How can one antibody grip both a partly oily helical surface and a loop crowded with negative charge? That was the problem posed by this site on a bacterial STAS domain-containing protein. Nonpolar side chains tend to favor a close fit that shuts out water, whereas acidic ones need water or polar partners.

Target sequence: MQVNKSESKWLVVIEDQDNKLGLINMIRHLDKVVSELEMSKIPNLLLEIDLAKLNSANSELIAKFVELQSILVRTDGRLNVINANPELKSSFDVVMLDKIIPIQYVGQEDPGEDGYAYDDYELPDDGDDE

Starting antibody Fv: VH: EVKLVESGGGLVKLGGSLKLSCAASGFTLSDYQMSWVRQTPEKRLELVAAINKDGSKTYYPDTVKGLFTISRDNAKNTLYLQMSRLKSEDTALYYCTRGGEGILGIRDYDYWGQGTSVTVSS VL: DIVLTQSTSSLSASLGDRVTITCRASQDVLIAISWYQQRPDGTVKLLIYYLAFLESGVPSRFSGSGSGTDYSLTITNLEQEDIATYFCQQNLPGPPITFGGGTKLEIK

Predicted structure:
């Protein structure tokens, strides 16, 4: 995992070695980024995470993205995910991640405003009423 | 300012019936999913009914299905809970709650009333 | 139904302290966790939604974290107004919404 820092932009790049070491090691490195951002409180920071090399995601990794975004928005910054493999979309859609973090998938310019439903399907399933 | 005011609670005999009301102000009720959440004497929170924006779909847990009925009158900005065949286990503080809004408000309860107390006596 | 367990029912701390309140789910809830504050007068407020986002007006000394089955609420620099009971809630799509049993926070 590389972290490239400039005045108002940080770029986190997932590398092929990160996949071999597994999600646990990626998450451990992101914990350090979380801690650094909490301490530094850099205003108006753009954090981009380049997922071009990421093969799979789990809920723990997704939780780190959510934690980073929540820290960044408190200081008027933002998190963007770029170059995501389209195969990750189902994992991210289960938790509606792209409602809170802009995600650019490979071969897609800007996700834009997708129509996420806030409709009646948000009620719990009540099972069979037969 | 968003405000939810419950009413209609009180002391009721075992097997009795009671209808709770929740008057909403500061927002348009028809834009929101609404729910009733109760707090037992043991301080546990339980969802007991939910209703979608137009009232066409409802949810009840098994513990109250067939006994409680949630309804809404969007023209009066009012939510209701009809309770029937009340048991001692239904003794609780009943909160009216509003479903969340915006890009992140899927199944959270962003506003709660002060609650109305229901006591079921033997 | 998904059971949420807050193993600590009551805790006591001093002003200025850091406390952590835990919430364990009976199955993976995919970060679909929210936290509520119930003040002694019975008023309930949403504090944290979607794992870690602060509801409007909530101080930054509150934070949420976790994944899978294990979640927590952290409060730093405790203030007098933080005397309350804190509840976790899972809102995983599909199963019924459920709440934890609550953790009552008192300040010495």
């Amino acid at each position: 995992m590389q972290v490239n820092k400039s005045e108002s932009k940080w770029l986190v790049v997932i590398e092929d070695q990160d996949n071999k070491l597994g999600l646990i090691n990626m998450i451990r490195h992101l914990d350090k980024v979380v801690s650094e951002l909490e301490m530094s409180k850099i205003p108006n920071l753009l954090l981009e995470i380049d997922l071009a090399k990421l093969n799979s995601a789990n809920s723990e990794l997704i939780a780190k993205f959510v934690e980073l975004q929540s820290i960044l928005v408190r200081t008027d910054g933002r998190l963007n995910v770029i170059n995501a493999n389209p195969e990750l979309k189902s994992s991210f859609d289960v938790v509606m991640l792209d409602k809170i973090i802009p995600i650019q998938y490979v071969g897609q310019e800007d996700p834009g405003e997708d129509g996420y439903a806030y409709d009646d399907y948000e009620l719990p399933d009540d099972g069979d009423d037969e | 300012e968003v405000k939810l005011v419950e009413s209609g609670g009180g002391l009721v005999k075992l097997g009795g019936s009671l209808k709770l009301s929740c008057a909403a102000s500061g927002f348009t009720l028809s834009d929101y999913q609404m729910s009733w959440v109760r707090q037992t004497p043991e301080k546990r929170l339980e969802l007991v009914a939910a209703i979608n924006k137009d009232g066409s779909k409802t949810y009840y847990p098994d513990t109250v299905k067939g006994l409680f009925t949630i309804s809404r009158d969007n023209a009066k900005n009012t939510l209701y809970l009809q309770m029937s065949r009340l048991k001692s286990e239904d003794t609780a503080l009943y909160y009216c709650t509003r479903g969340g809004e915006g890009i992140l408000g899927i199944r959270d309860y962003d506003y709660w009333g002060q609650g109305t107390s229901v006591t079921v006596s033997s | 139904d998904i059971v949420l367990t807050q193993s600590t029912s009551s805790l006591s701390a001093s002003l200025g302290d850091r406390v952590t309140i835990t919430c364990r789910a009976s199955q993976d809830v995919l970060i679909a966790i929210s936290w509520y504050q119930q003040r002694p007068d019975g008023t309930v407020k949403l504090l944290i939604y979607y794992l870690a986002f602060l509801e409007s007006g909530v101080p930054s000394r509150f934070s949420g974290s976790g994944s899978g089955t294990d979640y927590s609420l952290t409060i730093t620099n405790l203030e007098q107004e933080d005397i309350a009971t804190y509840f976790c809630q899972q809102n995983l799509p599909g199963p019924p919404i459920t709440f934890g049993g609550g953790t009552k926070l008192e300040i010495k």

The structures and effects described here all came from computer prediction, and none was confirmed by experiment. HC and LC mark the antibody's heavy and light chains, each numbered sequentially rather than by an antibody convention. Residues without a chain label belong to the target.

At the start, the LC lay against the helical surface around A63, V66 and I100, while the HC mostly met the acidic loop from D120 to D126. Each mutant was made from the best design so far and compared with it.

The first mutation was F to L at LC position 53, in CDR-L2, where the ring rested against V66, Q69, S70 and I100. Basically, it pushed predicted binding nowhere, and the starting design was kept. Leucine held on to V66, S70 and I100 but missed Q69, while LC I31 picked up I62. A smaller hydrophobic group apparently sufficed in this setting.

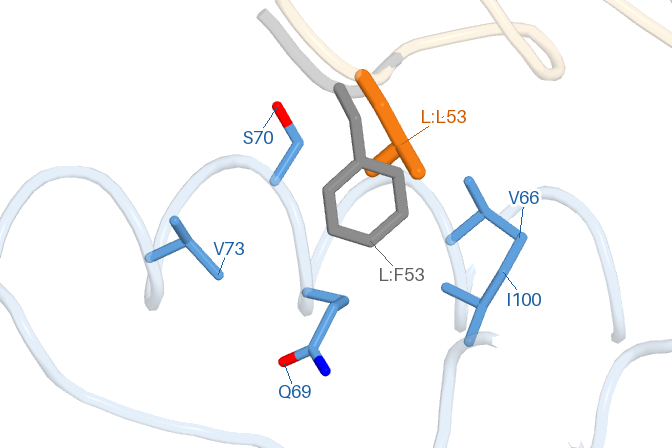
F to L at LC position 53 beside V66, Q69, S70, V73 and I100, with the old side chain gray, the new one orange and target residues blue. The close-ups each come from a single predicted structure, whose polar contacts are dashed; the text follows the consensus of the predictions, so the two can differ.

Next came I to T at LC position 97, a CDR-L3 residue that only grazed P124. If this mutation were made, binding would probably be untouched, so it was not carried forward. Threonine found no lasting partner, suggesting a peripheral position. Elsewhere, HC K65 gained salt bridges to D126 and D128, and HC I103 left K99.

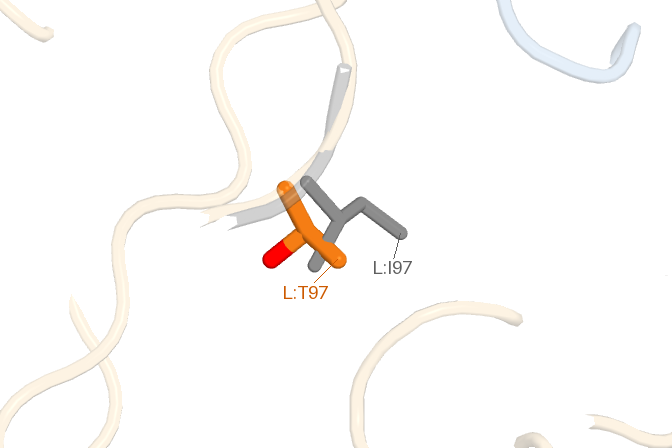
I to T at LC position 97, with no target residue near enough to draw.

One mutant combined I to G at HC position 106, in CDR-H3, with V to I at LC position 29, in CDR-L1. HC I106 had leaned on E122, whereas LC V29 had no regular contact with the target. Predicted binding, given both mutations, rose, and this became the best design so far. Neither new residue touched the target consistently, so the contacts did not explain the gain. Glycine may have let CDR-H3 settle differently, or isoleucine may have supported CDR-L1, but their effects could not be separated.

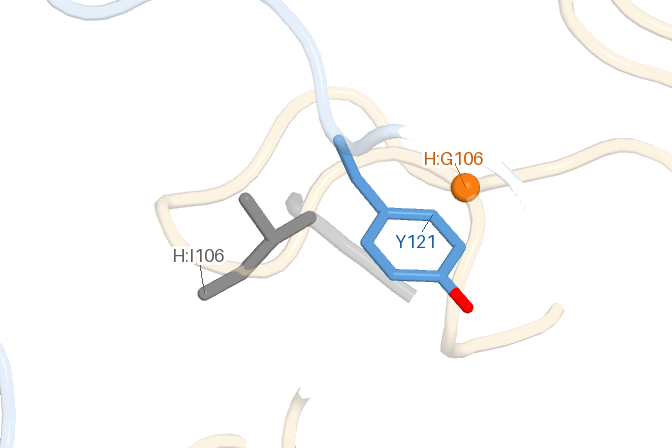
I to G at HC position 106 near Y121, with the old binder laid onto the new pose.

Also in CDR-H3 was L to P at HC position 104, where leucine now just brushed M96 and Y121. This mutant's computed affinity for the target increased, and the proline was carried forward. It nestled against M96 and E122, HC G105 formed backbone-to-backbone hydrogen bonds with D120 and E122, and HC R107 met E122. Proline restricts the backbone, so it may have held the loop in a shape suited to the target.

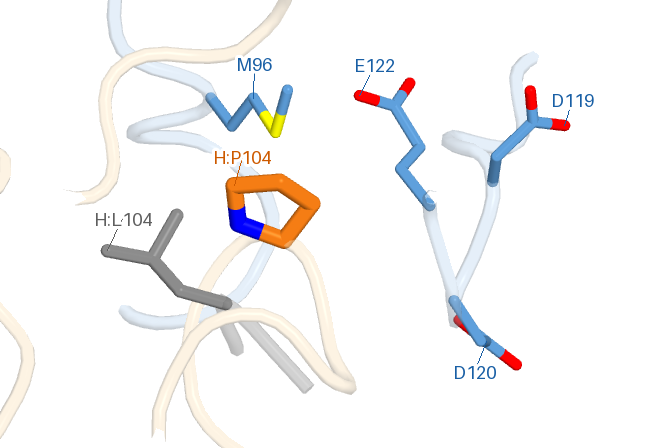
L to P at HC position 104, with M96, D119, D120 and E122.

Consider P to V at LC position 95, a CDR-L3 residue at the fringe of P124. Relative to the best design so far, predicted affinity was neither raised nor lowered, and proline stayed. Valine was just as marginal a partner for P124. HC P104, G105 and R107 all lost hold of E122, which suggested that those contacts were dispensable.

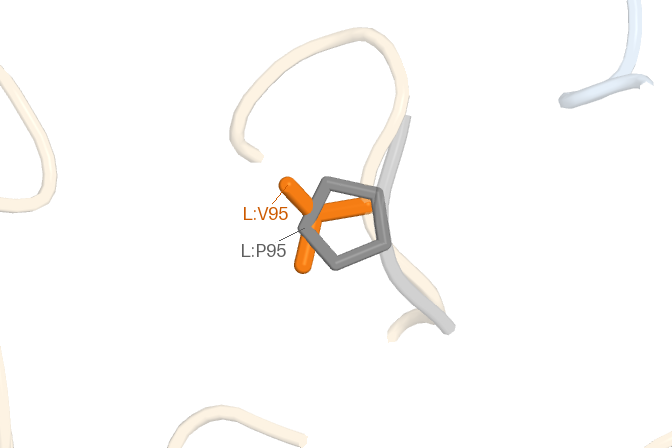
P to V at LC position 95, with no target residue within drawing range.

The mutation G to E at HC position 105 replaced the glycine whose backbone bonded to D120 and E122. For this binder, it was binding-neutral in the model and was not adopted. Glutamate merely skimmed Y121, and LC A52 lost a backbone hydrogen bond to S70. Losing hydrogen bonds and adding an acid beside an acidic loop might seem costly, and the contacts did not reveal why it was tolerated.

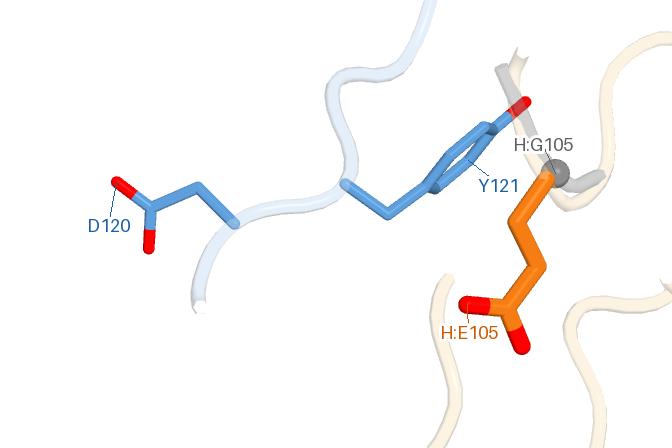
G to E at HC position 105, with D120 and Y121.

Another pair joined Y to W at HC position 59, in CDR-H2, with Y to I at LC position 50, in CDR-L2. HC Y59 had lain against P124 and D126, while LC Y50 had covered V66 and I100 and hydrogen-bonded to the backbone of V95. Basically, the pair pushed predicted binding sharply downward and was discarded. Tryptophan made no stable contact, and isoleucine, which has neither ring nor hydroxyl, kept only I100. LC I31 gained V66, but HC I103 lost M96. Both halves of the interface had been disturbed, so neither mutation could be blamed alone.

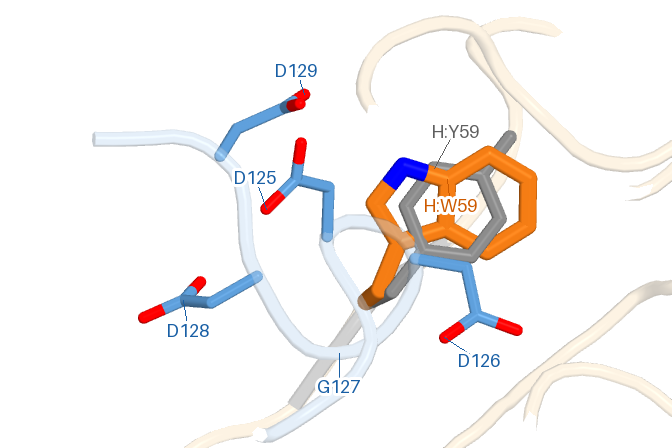
Y to W at HC position 59 near D125 through D129, with the old binder laid onto the new pose.

The mutation F to L at LC position 53 then returned in the current design, where the ring reached V73 as well as V66, Q69, S70 and I100. If it were made here, binding would probably be compromised, so phenylalanine remained. Leucine again touched only V66, S70 and I100, and CDR-H3 lost contacts with D120 and E122. With the ring now covering more of the helix, shrinking it probably cost more. A mutation's effect can depend on the design that receives it.

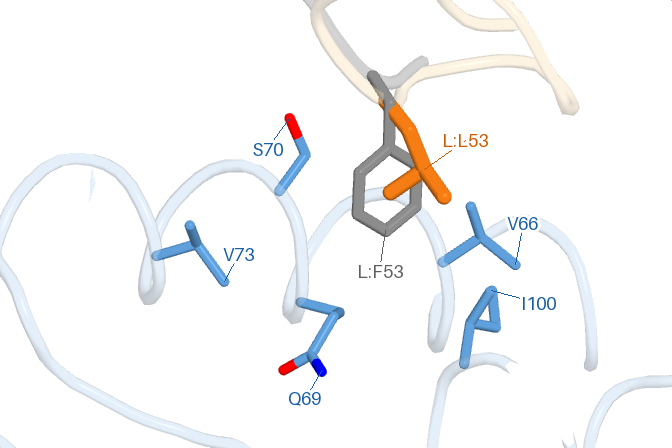
F to L at LC position 53, shown with V66, Q69, S70, V73 and I100.

Next was G to M at HC position 106, where glycine made only glancing contact with D120 and Y121. Modelled binding, given this mutation, dropped, and glycine was retained. Methionine reached M96, but HC I103 and HC P104 both lost that residue, and HC K53 lost Y121. The long side chain seemed to displace its neighbors. That fitted the earlier gain when isoleucine was removed here, without proving its cause.

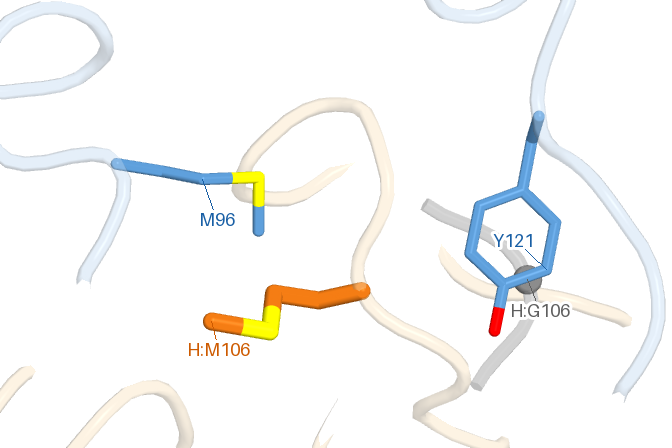
G to M at HC position 106 near M96 and Y121, with the old binder laid onto the new pose.

With F to V at LC position 53, the ring spanning V66, Q69, S70, V73 and I100 gave way to a short, branched side chain. The mutant's predicted affinity decreased greatly, and it was set aside. Valine scarcely reached I100 and missed the rest. New contacts appeared elsewhere, including LC Y50 with V95, while CDR-H3 let go of E122. Valine was probably too short to cover a patch that leucine had still partly filled.

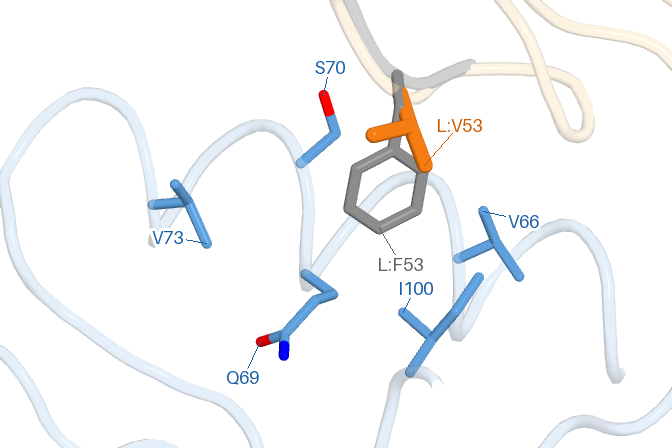
F to V at LC position 53, with V66, Q69, S70, V73 and I100.

Consider N in the same loop: L to N at LC position 51, where leucine sat against A63 and V66. Relative to the best design so far, computed affinity was lowered by a wide margin, and leucine stayed. The mutant could not be placed reliably on the target, so no new contacts could be read. Asparagine is close to leucine in size, but its polar amide would likely find little to bond with on these nonpolar side chains.

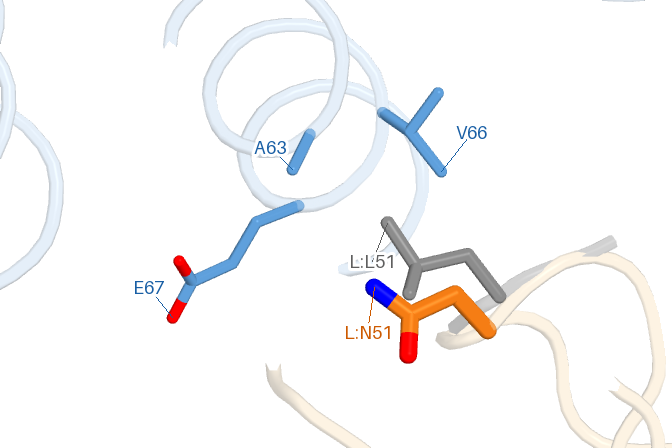
L to N at LC position 51, with A63, V66 and E67.

The same leucine, resting on A63 and V66, was also changed by L to F at LC position 51. For this binder, the mutation severely hindered predicted binding and was not kept. Phenylalanine still touched both residues, and LC L30 and LC I31 gained V95 and V66, respectively. However, LC A52 lost E67 and its backbone hydrogen bond to S70. The larger ring may have pried the loop away from the helix, implying that this position needed the right shape as well as hydrophobicity.

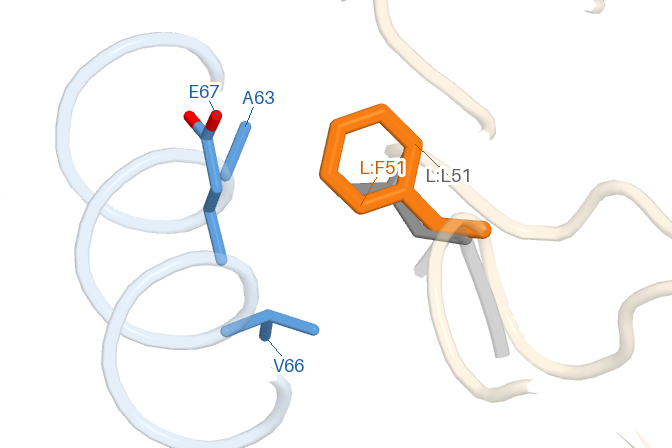
L to F at LC position 51, with A63, V66 and E67.

In CDR-H2, K to L at HC position 53 replaced a lysine that lay alongside Y121. Basically, it pushed modelled binding steeply downward, and lysine was retained. Leucine was only loosely associated with D120 and Y121, HC G105 lost its bond to D120, and HC P104 left E122. No salt bridge had been seen for this lysine, but its positive charge and long reach plausibly suited the acidic surroundings.

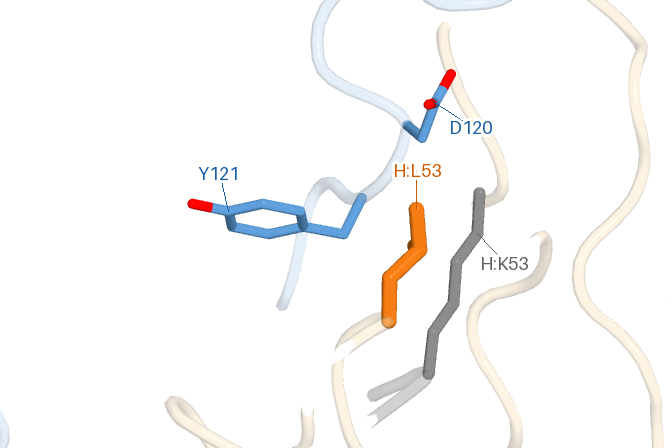
K to L at HC position 53, with D120 and Y121.

In CDR-L1, A to F at LC position 32 enlarged a residue that had no steady hold on the target. If this mutation were made, binding would probably be improved, and the mutant became the best design so far. The ring settled onto V95 and M96, and LC I31 also reached V95. HC K65 traded its salt bridge with D128 for contact with D126, while HC K53 left Y121 and HC P104 left E122. Phenylalanine likely buried a hydrophobic surface that alanine had been too small to reach.

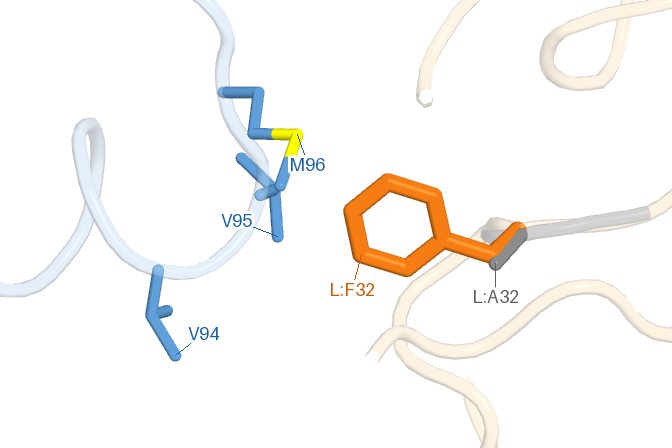
A to F at LC position 32, with V94, V95 and M96.

Then came H for the ring that contacted V66, Q69, S70, V73 and I100: F to H at LC position 53. Predicted binding, given this mutation, dropped heavily, and phenylalanine stayed. No trustworthy arrangement of the complex emerged. Histidine is aromatic but smaller and more polar, so, taken with leucine and valine, it suggested that the patch wanted a broad nonpolar surface rather than just any ring.

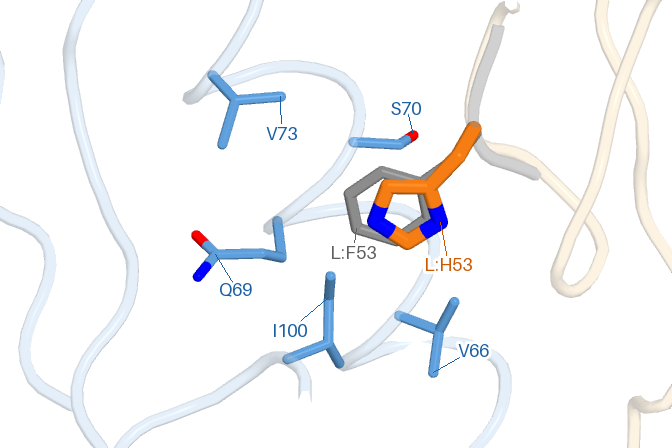
F to H at LC position 53 near V66, Q69, S70, V73 and I100, with the mutant laid onto the earlier design's pose.

The mutation N to A at HC position 52 trimmed a CDR-H2 residue that had hydrogen-bonded to D120 at the start but now only brushed L123. The mutant's computed affinity was maintained, and the best design so far was unchanged. Alanine brushed L123 too, so the amide was probably contributing little by this stage.

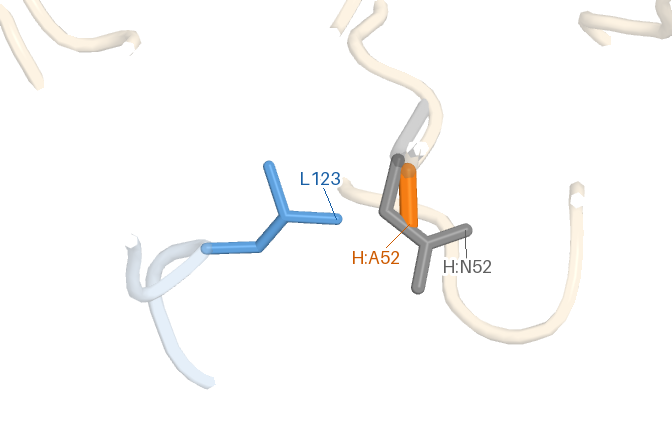
N to A at HC position 52, with L123.

The best design overall carried four mutations: L to P at HC position 104, I to G at HC position 106, V to I at LC position 29 and A to F at LC position 32. Its predicted binding was far better than that of the starting design, and its interface was modelled with confidence.

Final sequence: VH: EVKLVESGGGLVKLGGSLKLSCAASGFTLSDYQMSWVRQTPEKRLELVAAINKDGSKTYYPDTVKGLFTISRDNAKNTLYLQMSRLKSEDTALYYCTRGGEGIPGGRDYDYWGQGTSVTVSS VL: DIVLTQSTSSLSASLGDRVTITCRASQDILIFISWYQQRPDGTVKLLIYYLAFLESGVPSRFSGSGSGTDYSLTITNLEQEDIATYFCQQNLPGPPITFGGGTKLEIK

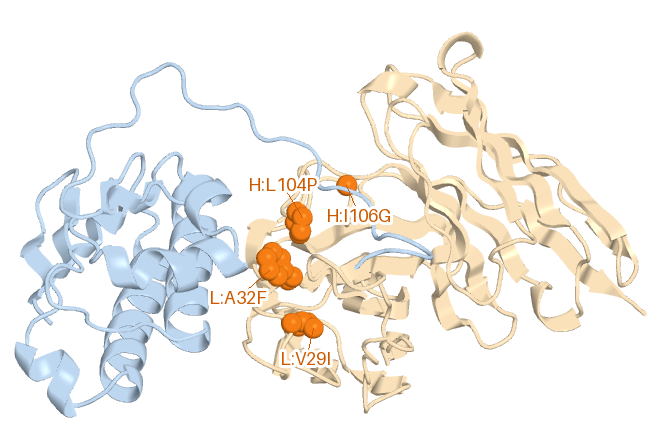
The whole final complex, with the target pale blue, the binder pale orange and side chains that differ from the start as orange spheres.

On the helical surface, the predictions favored well-fitted hydrophobic side chains: leucine at LC 51 against A63 and V66, phenylalanine at LC 53 across V66, V73 and I100, and phenylalanine at LC 32 over V95 and M96. In CDR-H3, they favored proline at HC 104 against M96 and glycine at HC 106. Along the acidic loop, they favored lysine at HC 53, and the final model also placed HC K57 in a salt bridge with D125 and HC K65 beside D126. The tyrosines at LC 50 and HC 59 appeared worth keeping, although they were only changed together, whereas LC 95, LC 97, HC 52 and HC 105 tolerated the substitutions tried. The predictions argued against polar residues at LC 51 or LC 53, a bulky ring at LC 51, a smaller side chain at LC 53, a long one at HC 106, and trading the lysine at HC 53 for a nonpolar residue.